# Fitting an antibody to a BON domain-containing protein

A lone tryptophan marks this site on a BON domain-containing protein from Myxococcia, sitting on a strand beside helices and loops rich in charged residues.

Target: MMHLDRPYEFDDDEARTRLRALADYWHAKHGIAATWTEDEVTLSGRVKGVKFEGRVQIGGGHVKAEVKAGFLAEKLGGRHYVQRKLDDYLDPAKTIEALQARVPR

Starting antibody Fv: VH: QVQLVESGGGVVQPGRSLRLSCAASGFYVDYFKMHWVRQAPGKGLEWVALIRPILDKKYYADSVKGRFTISRDNSKNTVYLQVNTLRAEDTALYYCAREAYRSVRPRGIWFDYWGQGTLVTVSS VL: QSVLTQPPSVSAAPGQMVTISCSGSSSNIGKYGASWYQHLPGTAPKLLIYDDSKRPSGIPDRFSGSKSGTSVTLGITGLQTGDEADYYCGTAEKGLKRMVFGGGTKLTVL

The predicted pose of the binder on its target:
Amino acid sequence: MMHLDRPYEFDDDEARTRLRALADYWHAKHGIAATWTEDEVTLSGRVKGVKFEGRVQIGGGHVKAEVKAGFLAEKLGGRHYVQRKLDDYLDPAKTIEALQARVPR
Amino acid sequence: QVQLVESGGGVVQPGRSLRLSCAASGFYVDYFKMHWVRQAPGKGLEWVALIRPILDKKYYADSVKGRFTISRDNSKNTVYLQVNTLRAEDTALYYCAREAYRSVRPRGIWFDYWGQGTLVTVSS
Amino acid sequence: QSVLTQPPSVSAAPGQMVTISCSGSSSNIGKYGASWYQHLPGTAPKLLIYDDSKRPSGIPDRFSGSKSGTSVTLGITGLQTGDEADYYCGTAEKGLKRMVFGGGTKLTVL
């Protein structure tokens, strides 16, 4: 089980929107499903046959993620991948327009 | 090239209904807080309604609560305002506005893009 | 009655300076950032100032904003005839669930 905590300085609504863009990216790339509440998104799916489950809490200037992935995914640097995606999508230099455009409709 | 274009206004009798549309381009409406703001003849700006992204929570001015409904069709990239049980005081130019995302400092609401408005005239 | 109070009109000569006040309360301007809009008849409102004092790209620095307590002020220097418009302040209330505007100020450039 991976645990990540990424602070942000913009408001919580912007953080939710940025995580929505990341969830949409993961849905397009891997078929990962996202279920939203006000302060939480639950992620689930399979990547190359390996079950993936994530619970992400948003609030108080922090994104806190608990990710349950297969043993091999954790060994192959899955933590670093998730950290890089959070850093990319929560980077205030990236606009919402730019992030959403990564998955054209 | 963010653009907002309102439509659906017209002249109607009291008690009737209209659906106003706000077609957006250059961004996806379901990623932004979207608002309606109106201006009655000779009056100032009045905020009307808000729809938030993700869970689609909706908020209304007291003057329209229970009569107006804000909604969104993501496949058409369009925000709507259903205006029911129209009264003479609802006569106004109706603007669609996009709430800007803000820096990390003070929290607030401001609109970085507006449409040109669609006119609703309630006349008997 | 508007939640935010503005003078109904102000006037000054070309080249002069004018200020427009906007008075609110501790539950709005005292708590949330304020914005200013220029509204030329027949056009959409235009954001001049956000977060009390910041200018969007494309707004000249002769437009300025400031906050003191529960009031904000728009300053316009080097007045031009094209500045003749209605000016509105706005801010949030109720945990960002609601937006409120001042009643507007008509600027006349004489």
């Amino acid at each position: 089980m991976m645990h990540l905590d990424r602070p942000y300085e913009f408001d919580d609504d912007e953080a939710r929107t940025r995580l929505r863009a990341l969830a949409d990216y993961w849905h397009a790339k891997h078929g990962i499903a996202a279920t939203w509440t006000e302060d939480e998104v639950t992620l689930s799916g399979r990547v190359k046959g390996v079950k993936f489950e994530g619970r992400v809490q948003i609030g108080g200037g922090h994104v806190k993620a608990e990710v349950k992935a297969g043993f091999l995914a954790e060994k192959l640097g899955g933590r670093h991948y998730v950290q890089r995606k959070l850093d990319d999508y929560l980077d205030p230099a990236k606009t919402i327009e730019a992030l959403q455009a990564r998955v054209p409709r | 090239q963010v653009q907002l274009v309102e439509s659906g206004g017209g002249v109607v009798q009291p008690g009737r209904s209209l659906r106003l549309s706000c077609a957006a381009s250059g961004f996806y409406v379901d990623y932004f807080k979207m608002h309606w703001v109106r201006q009655a003849p000779g009056k100032g700006l009045e905020w009307v309604a808000l729809i938030r992204p993700i869970l689609d929570k909706k908020y209304y001015a007291d003057s329209v609560k229970g009569r107006f409904t804000i909604s969104r069709d993501n496949s058409k990239n369009t925000v709507y305002l259903q205006v029911n049980t129209l009264r003479a005081e609802d006569t106004a130019l109706y603007y669609c506005a996009r709430e800007a995302y803000r820096s990390v400092r003070p929290r607030g609401i401001w609109f970085d893009y507006w449409g040109q408005g669609t006119l609703v005239t309630v006349s008997s | 009655q508007s939640v935010l109070t503005q003078p109904p009109s102000v006037s000054a000569a070309p080249g002069q300076m004018v200020t427009i006040s906007c008075s609110g309360s501790s539950s709005n301007i005292g708590k949330y950032g304020a914005s200013w809009y220029q509204h030329l008849p027949g056009t959409a409102p235009k954001l001049l100032i956000y977060d009390d004092s910041k200018r969007p790209s494309g707004i000249p620095d002769r437009f300025s904003g400031s906050k003191s307590g529960t009031s904000v002020t728009l300053g316009i220097t080097g007045l031009q005839t094209g500045d003749e418009a209605d000016y509105y302040c706005g801010t949030a209330e109720k945990g960002l669930k609601r937006m409120v505007f001042g009643g507007g100020t008509k600027l006349t450039v004489l």

Numbering runs sequentially along each chain. All structures and binding outcomes here are predicted, not measured. Each candidate is compared with the parent sequence, the best design so far, which stays unchanged unless outperformed.

## 1. Heavy-chain 32 and 104

What follows from methionine in place of Phe32 (CDR-H1) and alanine in place of Val104 (CDR-H3)?

The candidate underperforms badly in silico. Phe32 lay against target Ile96 and Glu97, and Val104 against target Glu9. No reliable pose emerges, perhaps because both mutations reduce packing surface.

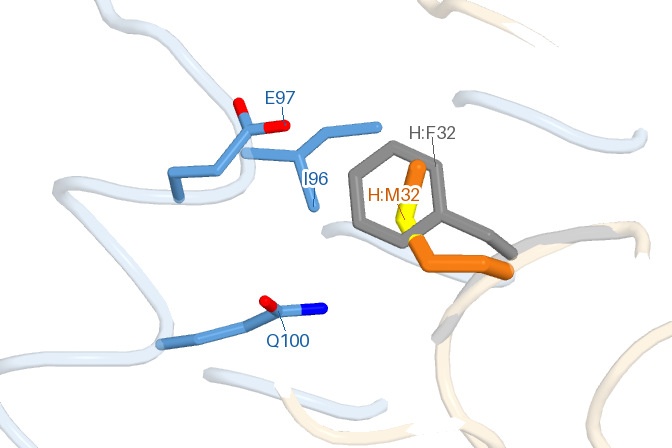
Methionine (orange) in place of heavy-chain Phe32 (gray), with target Ile96, Glu97 and Gln100 (blue). These views use one predicted model apiece and draw its polar contacts as dashes; the discussion ignores those that don't recur across predictions.

## 2. Heavy-chain 98 and 101

How does CDR-H3 fare with leucine in place of Arg98 and arginine in place of Tyr101?

The pair is computed to be highly unfavorable. It removes Arg98's salt bridge to target Glu97 and the ring resting on target Glu14 and Ile96. The antibody's placement becomes uncertain.

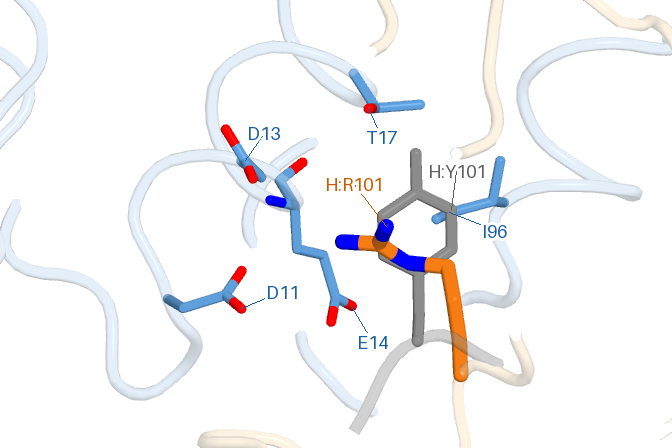
Arginine in place of heavy-chain Tyr101, with target Glu14, Thr17 and Ile96.

## 3. Heavy-chain 26, 28 and 104

What about serine in place of Gly26 and arginine in place of both Tyr28 and Val104?

This candidate outperforms in silico and becomes the parent sequence. Arg104 turns simple packing on target Glu9 into a salt bridge. In CDR-H1, Ser26 grazes target Gln100, while Arg28 keeps tyrosine's packing partners and hydrogen-bonds to target Gln100 and the Val103 backbone, despite the target's nearby Arg105. No single mutation can be credited.

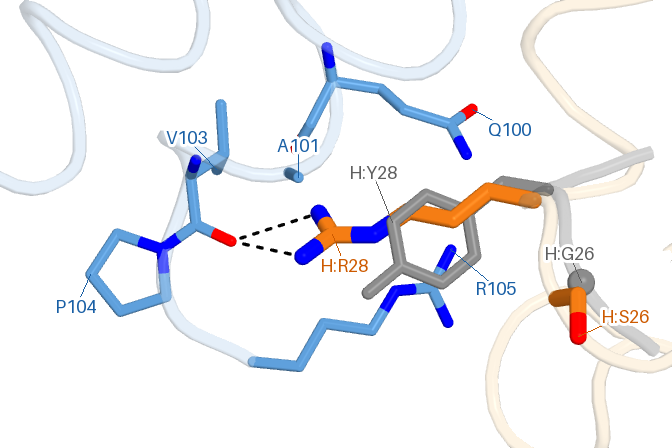
Heavy-chain mutations to Arg28 and Ser26, with target Gln100, Val103 and Arg105.

## 4. Heavy-chain 52

Does lysine in place of Arg52 (CDR-H2) matter?

The modelled interaction gets stronger, and lysine is carried forward. It keeps the salt bridge to target Asp13 without crowding target Arg16, possibly easing repulsion. Heavy-chain Leu55 gains packing on target Glu38, although heavy-chain Arg28 loses its hydrogen bonds and its contact with target Val103.

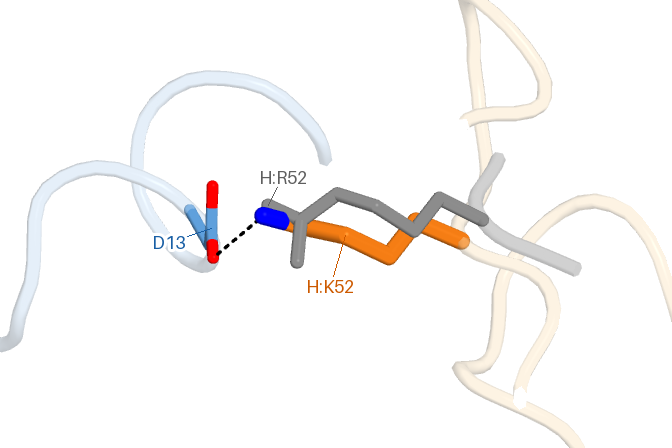
Lysine in place of heavy-chain Arg52, with target Asp13.

## 5. Heavy-chain 110

What does glutamate in place of Trp110 (CDR-H3) do?

It is expected to reduce affinity sharply. Neither residue steadily touches the target, so direct contacts offer no explanation. Heavy-chain Arg28 slips off target Arg105, and tryptophan may support the antibody's own structure.

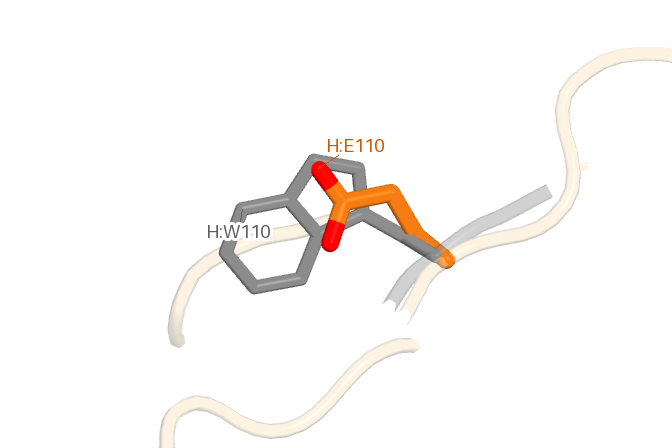
Glutamate in place of heavy-chain Trp110, with no target residue near enough to draw.

## 6. Heavy-chain 56 and 105, light-chain 52

What comes of glycine in place of heavy-chain Asp56, lysine in place of heavy-chain Arg105 and asparagine in place of light-chain Asp52?

The candidate underperforms in silico. In CDR-H3, lysine only brushes target Glu9, where arginine packed, so charge alone may not suffice. The other two positions make no lasting target contact.

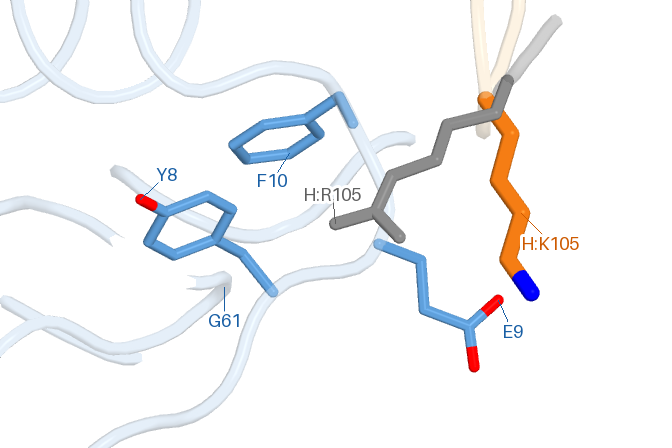
Lysine in place of heavy-chain Arg105, with target Glu9 and Phe10.

## 7. Heavy-chain 103

How does tryptophan in place of Ser103 (CDR-H3) fare?

It is computed to be strongly unfavorable, leaving no dependable pose. Serine skimmed target Phe10 and Glu14, where a bulky indole may not fit.

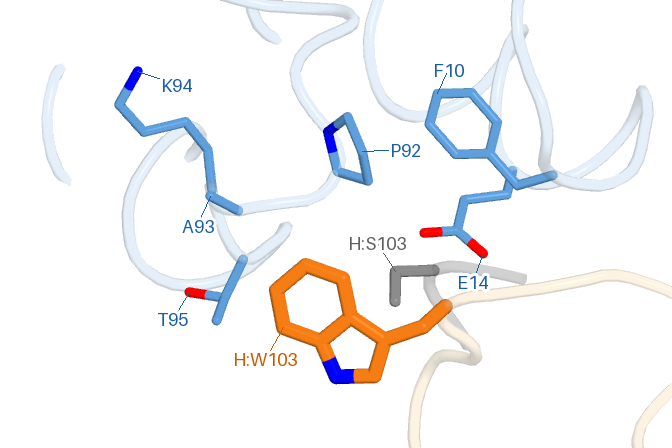
Tryptophan in place of heavy-chain Ser103, with target Phe10, Glu14 and Pro92 through Thr95.

## 8. Heavy-chain 28

What happens with glycine in place of Arg28?

The modelled interaction gets much weaker. Glycine's backbone hydrogen-bonds to target Gln100, but packing on target Gln100 and Arg105 disappears. A regained salt bridge from heavy-chain Arg104 to target Glu9 apparently cannot compensate.

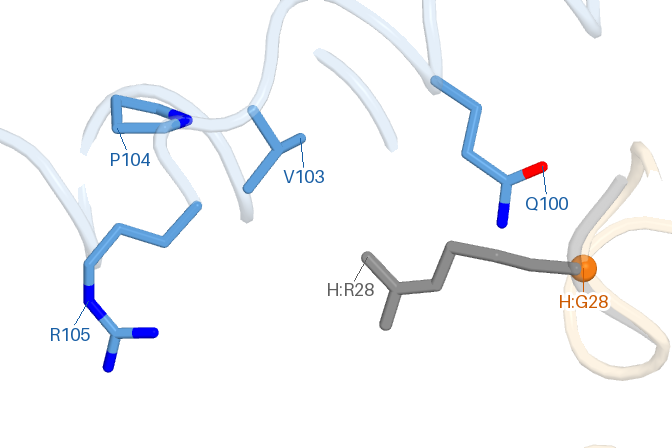
Glycine in place of heavy-chain Arg28, with target Gln100, Val103 and Arg105.

## 9. Heavy-chain 101

And valine in place of Tyr101?

Affinity is expected to fall steeply. Valine still meets target Glu14 and Ile96 but loses the packing and hydrogen bond at Thr17, suggesting that tyrosine's reach and hydroxyl matter. Heavy-chain Arg28 also loses packing on target Arg105.

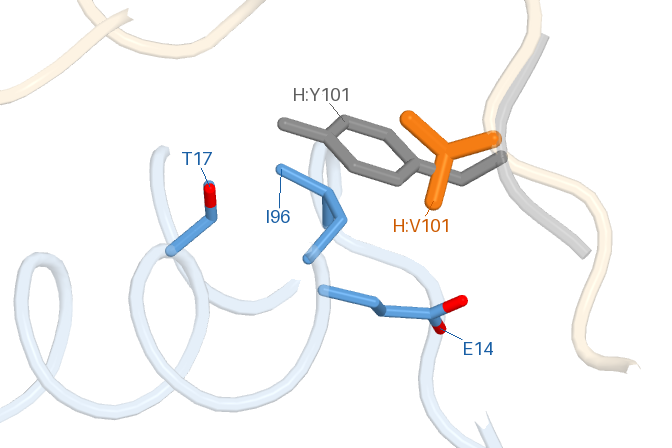
Valine in place of heavy-chain Tyr101, with target Glu14, Thr17 and Ile96.

## 10. Heavy-chain 31 and 98

What results from lysine in place of both Tyr31 (CDR-H1) and Arg98?

The candidate underperforms severely in silico and cannot be placed with confidence. Tyr31 spanned target Thr17, Arg20, Ala21, Ile96 and Gln100 and hydrogen-bonded to Asp24, a role flexible lysine probably cannot fill. Arg98's bridge to target Glu97 may also suffer.

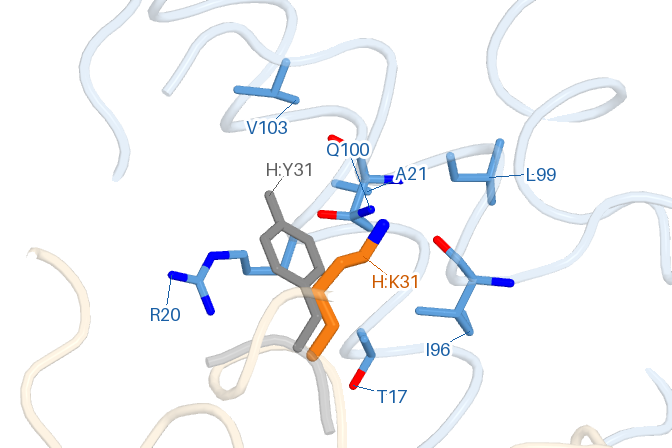
Lysine in place of heavy-chain Tyr31, overlaid on the earlier pose, with target Thr17, Arg20 and Ile96.

## 11. Heavy-chain 32 and 55

How about methionine in place of Phe32 and threonine in place of Leu55 (CDR-H2)?

Together they are computed to be very unfavorable, with no trustworthy pose. Leucine covered target Trp36, Thr37 and Glu38, which shorter, polar threonine may do poorly. Met32 also appeared in candidate 1 and could itself be responsible.

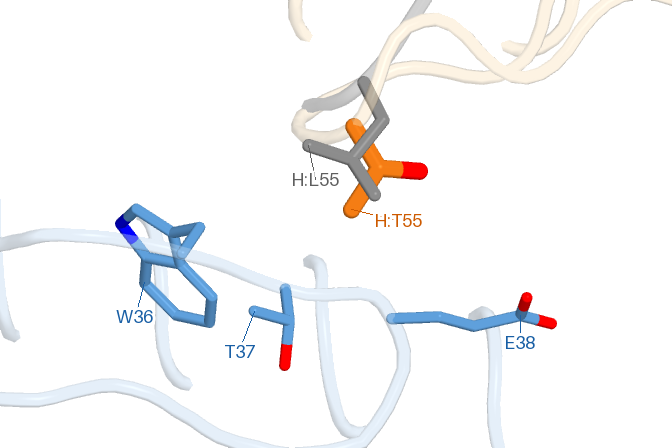
Threonine in place of heavy-chain Leu55, with target Trp36, Thr37 and Glu38.

## 12. Heavy-chain 27, 52 and 105

What follows from asparagine in place of both Phe27 (CDR-H1) and Arg105, with arginine in place of Lys52?

The modelled interaction weakens greatly. Asn105 loses target Glu9, while Arg52 still pairs with target Asp13. Asn27 grazes target Gln100; phenylalanine had no steady target contact but may have braced its loop.

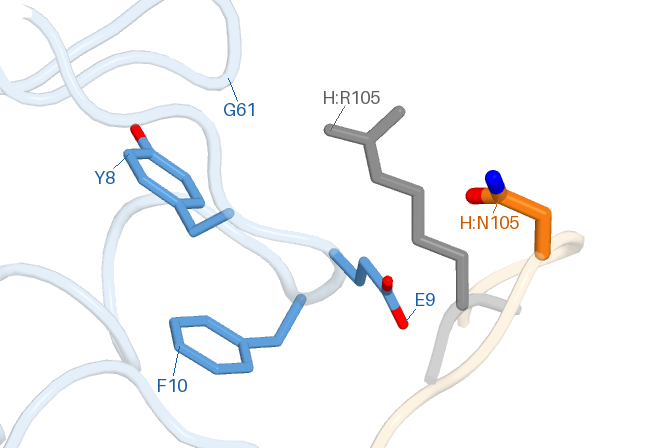
Asparagine in place of heavy-chain Arg105, with target Glu9 and Phe10.

## 13. Heavy-chain 28 and 98

What does tyrosine in place of both Arg28 and Arg98 do?

It is expected to reduce affinity. Tyr28 packs against and hydrogen-bonds with target Gln100 and Arg105, and heavy-chain Asp30 gains a salt bridge to the latter. However, Tyr98 offers target Glu97 a hydrogen bond instead of a salt bridge, a plausible cost.

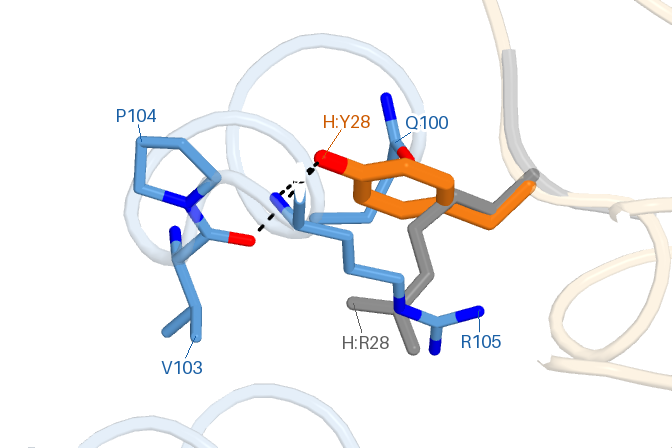
Tyrosine in place of heavy-chain Arg28, with target Gln100 and Arg105.

## 14. Heavy-chain 30 and 105

How do threonine in place of Asp30 (CDR-H1) and aspartate in place of Arg105 fare?

They underperform by a wide margin in silico. Thr30 gives up the salt bridge and backbone hydrogen bond to target Arg20. Asp105 leaves target Glu9, perhaps repelled, and heavy-chain Tyr31 loses packing on target Ile96.

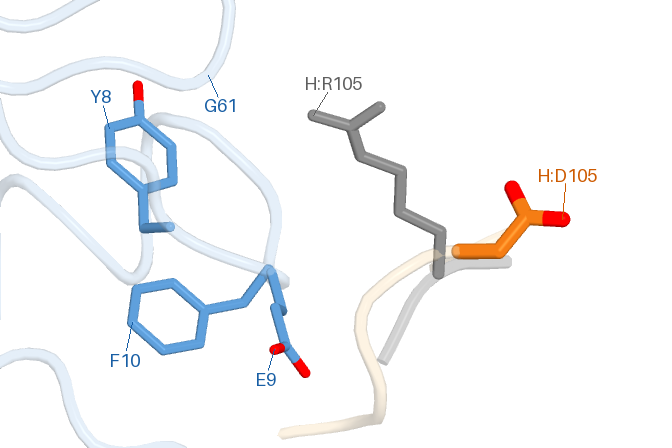
Aspartate in place of heavy-chain Arg105, with target Glu9 and Phe10.

## 15. Heavy-chain 33 and 101

What about isoleucine in place of Lys33 (CDR-H1) and leucine in place of Tyr101?

The pair is computed to be deeply unfavorable, and the pose is unresolved. Hydrocarbon side chains can supply neither Lys33's salt bridge to target Asp13 nor Tyr101's hydrogen bond to target Thr17.

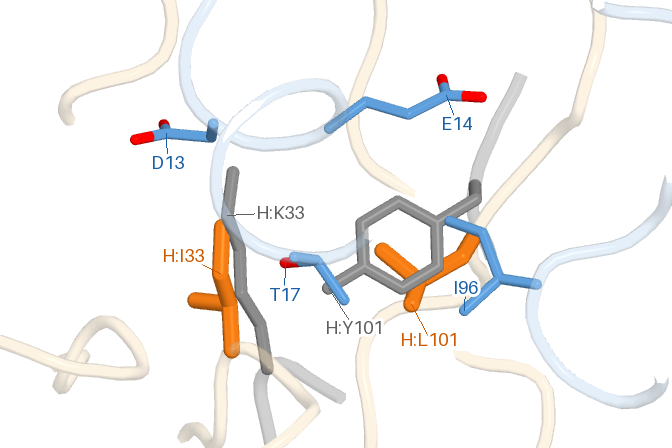
Heavy-chain mutations to Leu101 and Ile33, with target Asp13, Glu14, Thr17 and Ile96.

## 16. Heavy-chain 107, light-chain 96

What comes of glycine in place of heavy-chain Arg107 (CDR-H3) and glutamine in place of light-chain Leu96 (CDR-L3)?

They are expected to enhance affinity, and both enter the parent sequence. Neither old residue steadily met the target, and both new ones lightly touch target Asp11. Such faint contacts explain little, though glycine might let the loop settle differently.

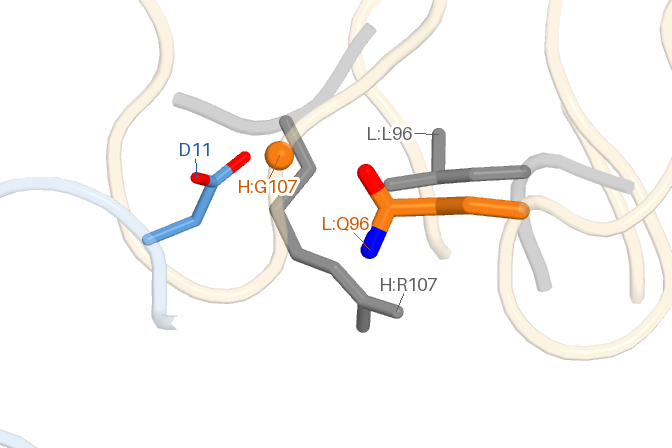
Mutations to heavy-chain Gly107 and light-chain Gln96, with target Asp11.

## 17. Heavy-chain 31 and 107

What happens with threonine in place of Tyr31 and aspartate in place of Gly107?

The modelled interaction gets far weaker, with no convincing pose. Threonine is probably too small to replace tyrosine's broad packing, and aspartate may repel target Asp11.

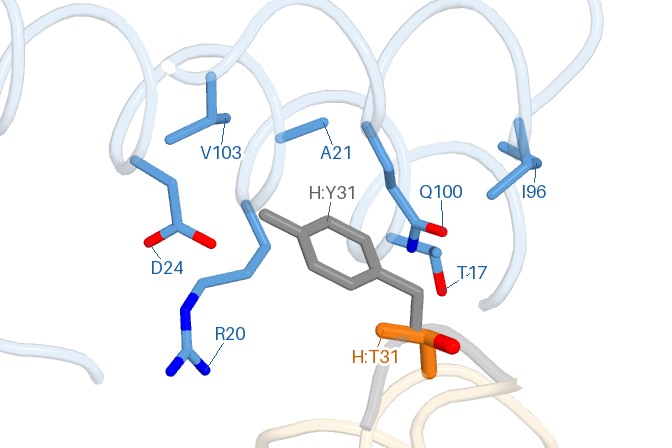
Threonine in place of heavy-chain Tyr31, with target Arg20, Asp24 and Ile96.

## 18. Heavy-chain 30, 105 and 107

How do asparagine in place of Asp30, glutamate in place of Arg105 and proline in place of Gly107 fare?

The candidate underperforms in silico. Neutral Asn30 loses the bridge to target Arg20. Glu105 abandons arginine's contacts with target Phe10 and Asp11, and Pro107 also leaves that aspartate. Heavy-chain Arg102 gains a salt bridge and backbone hydrogen bond to target Asp11, perhaps softening the loss.

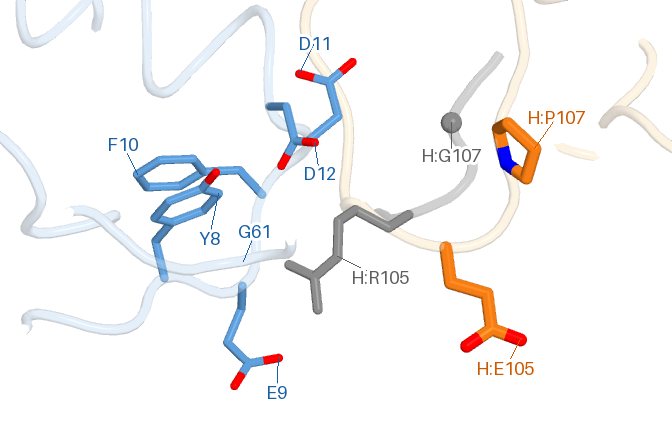
Heavy-chain mutations to Glu105 and Pro107, with target Glu9, Phe10 and Asp11.

## What this target wants

Candidate 16 is the best design, far outperforming the start in silico. It carries heavy-chain Ser26, Arg28, Lys52, Arg104 and Gly107, plus light-chain Gln96.

Final sequence: VH: QVQLVESGGGVVQPGRSLRLSCAASSFRVDYFKMHWVRQAPGKGLEWVALIKPILDKKYYADSVKGRFTISRDNSKNTVYLQVNTLRAEDTALYYCAREAYRSRRPGGIWFDYWGQGTLVTVSS VL: QSVLTQPPSVSAAPGQMVTISCSGSSSNIGKYGASWYQHLPGTAPKLLIYDDSKRPSGIPDRFSGSKSGTSVTLGITGLQTGDEADYYCGTAEKGQKRMVFGGGTKLTVL

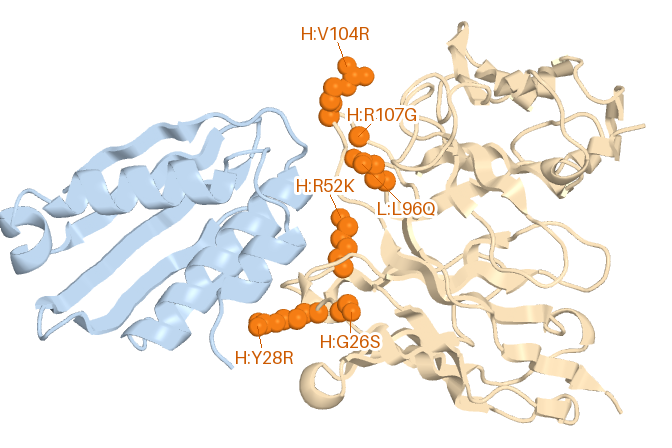
The final complex, with the target pale blue, the binder pale orange and mutated side chains as orange spheres.

The predictions favor an aromatic heavy-chain core of Tyr31, Phe32 and Tyr101 around target Ile96, with the tyrosines hydrogen-bonding to target Asp24 and Thr17. Of these, only Tyr101 is tested alone. Hydrophobic heavy-chain Ile54 and Leu55 cover target Trp36, and a large side chain at heavy-chain 28 reaches target Gln100 and Arg105.

Around that core, they favor matched charges: heavy-chain Lys33 and Lys52 for target Asp13, heavy-chain Lys57 and Arg98 for target Glu38 and Glu97, and heavy-chain Asp30 for target Arg20. Heavy-chain Arg105 suits the target's acidic Glu9 to Asp11 loop, with small residues at heavy-chain 103 and probably 107.

They argue against shrinking the aromatics, breaking those salt bridges, placing acids beside that loop, or assuming that a residue without target contacts, such as heavy-chain Trp110, is free to change.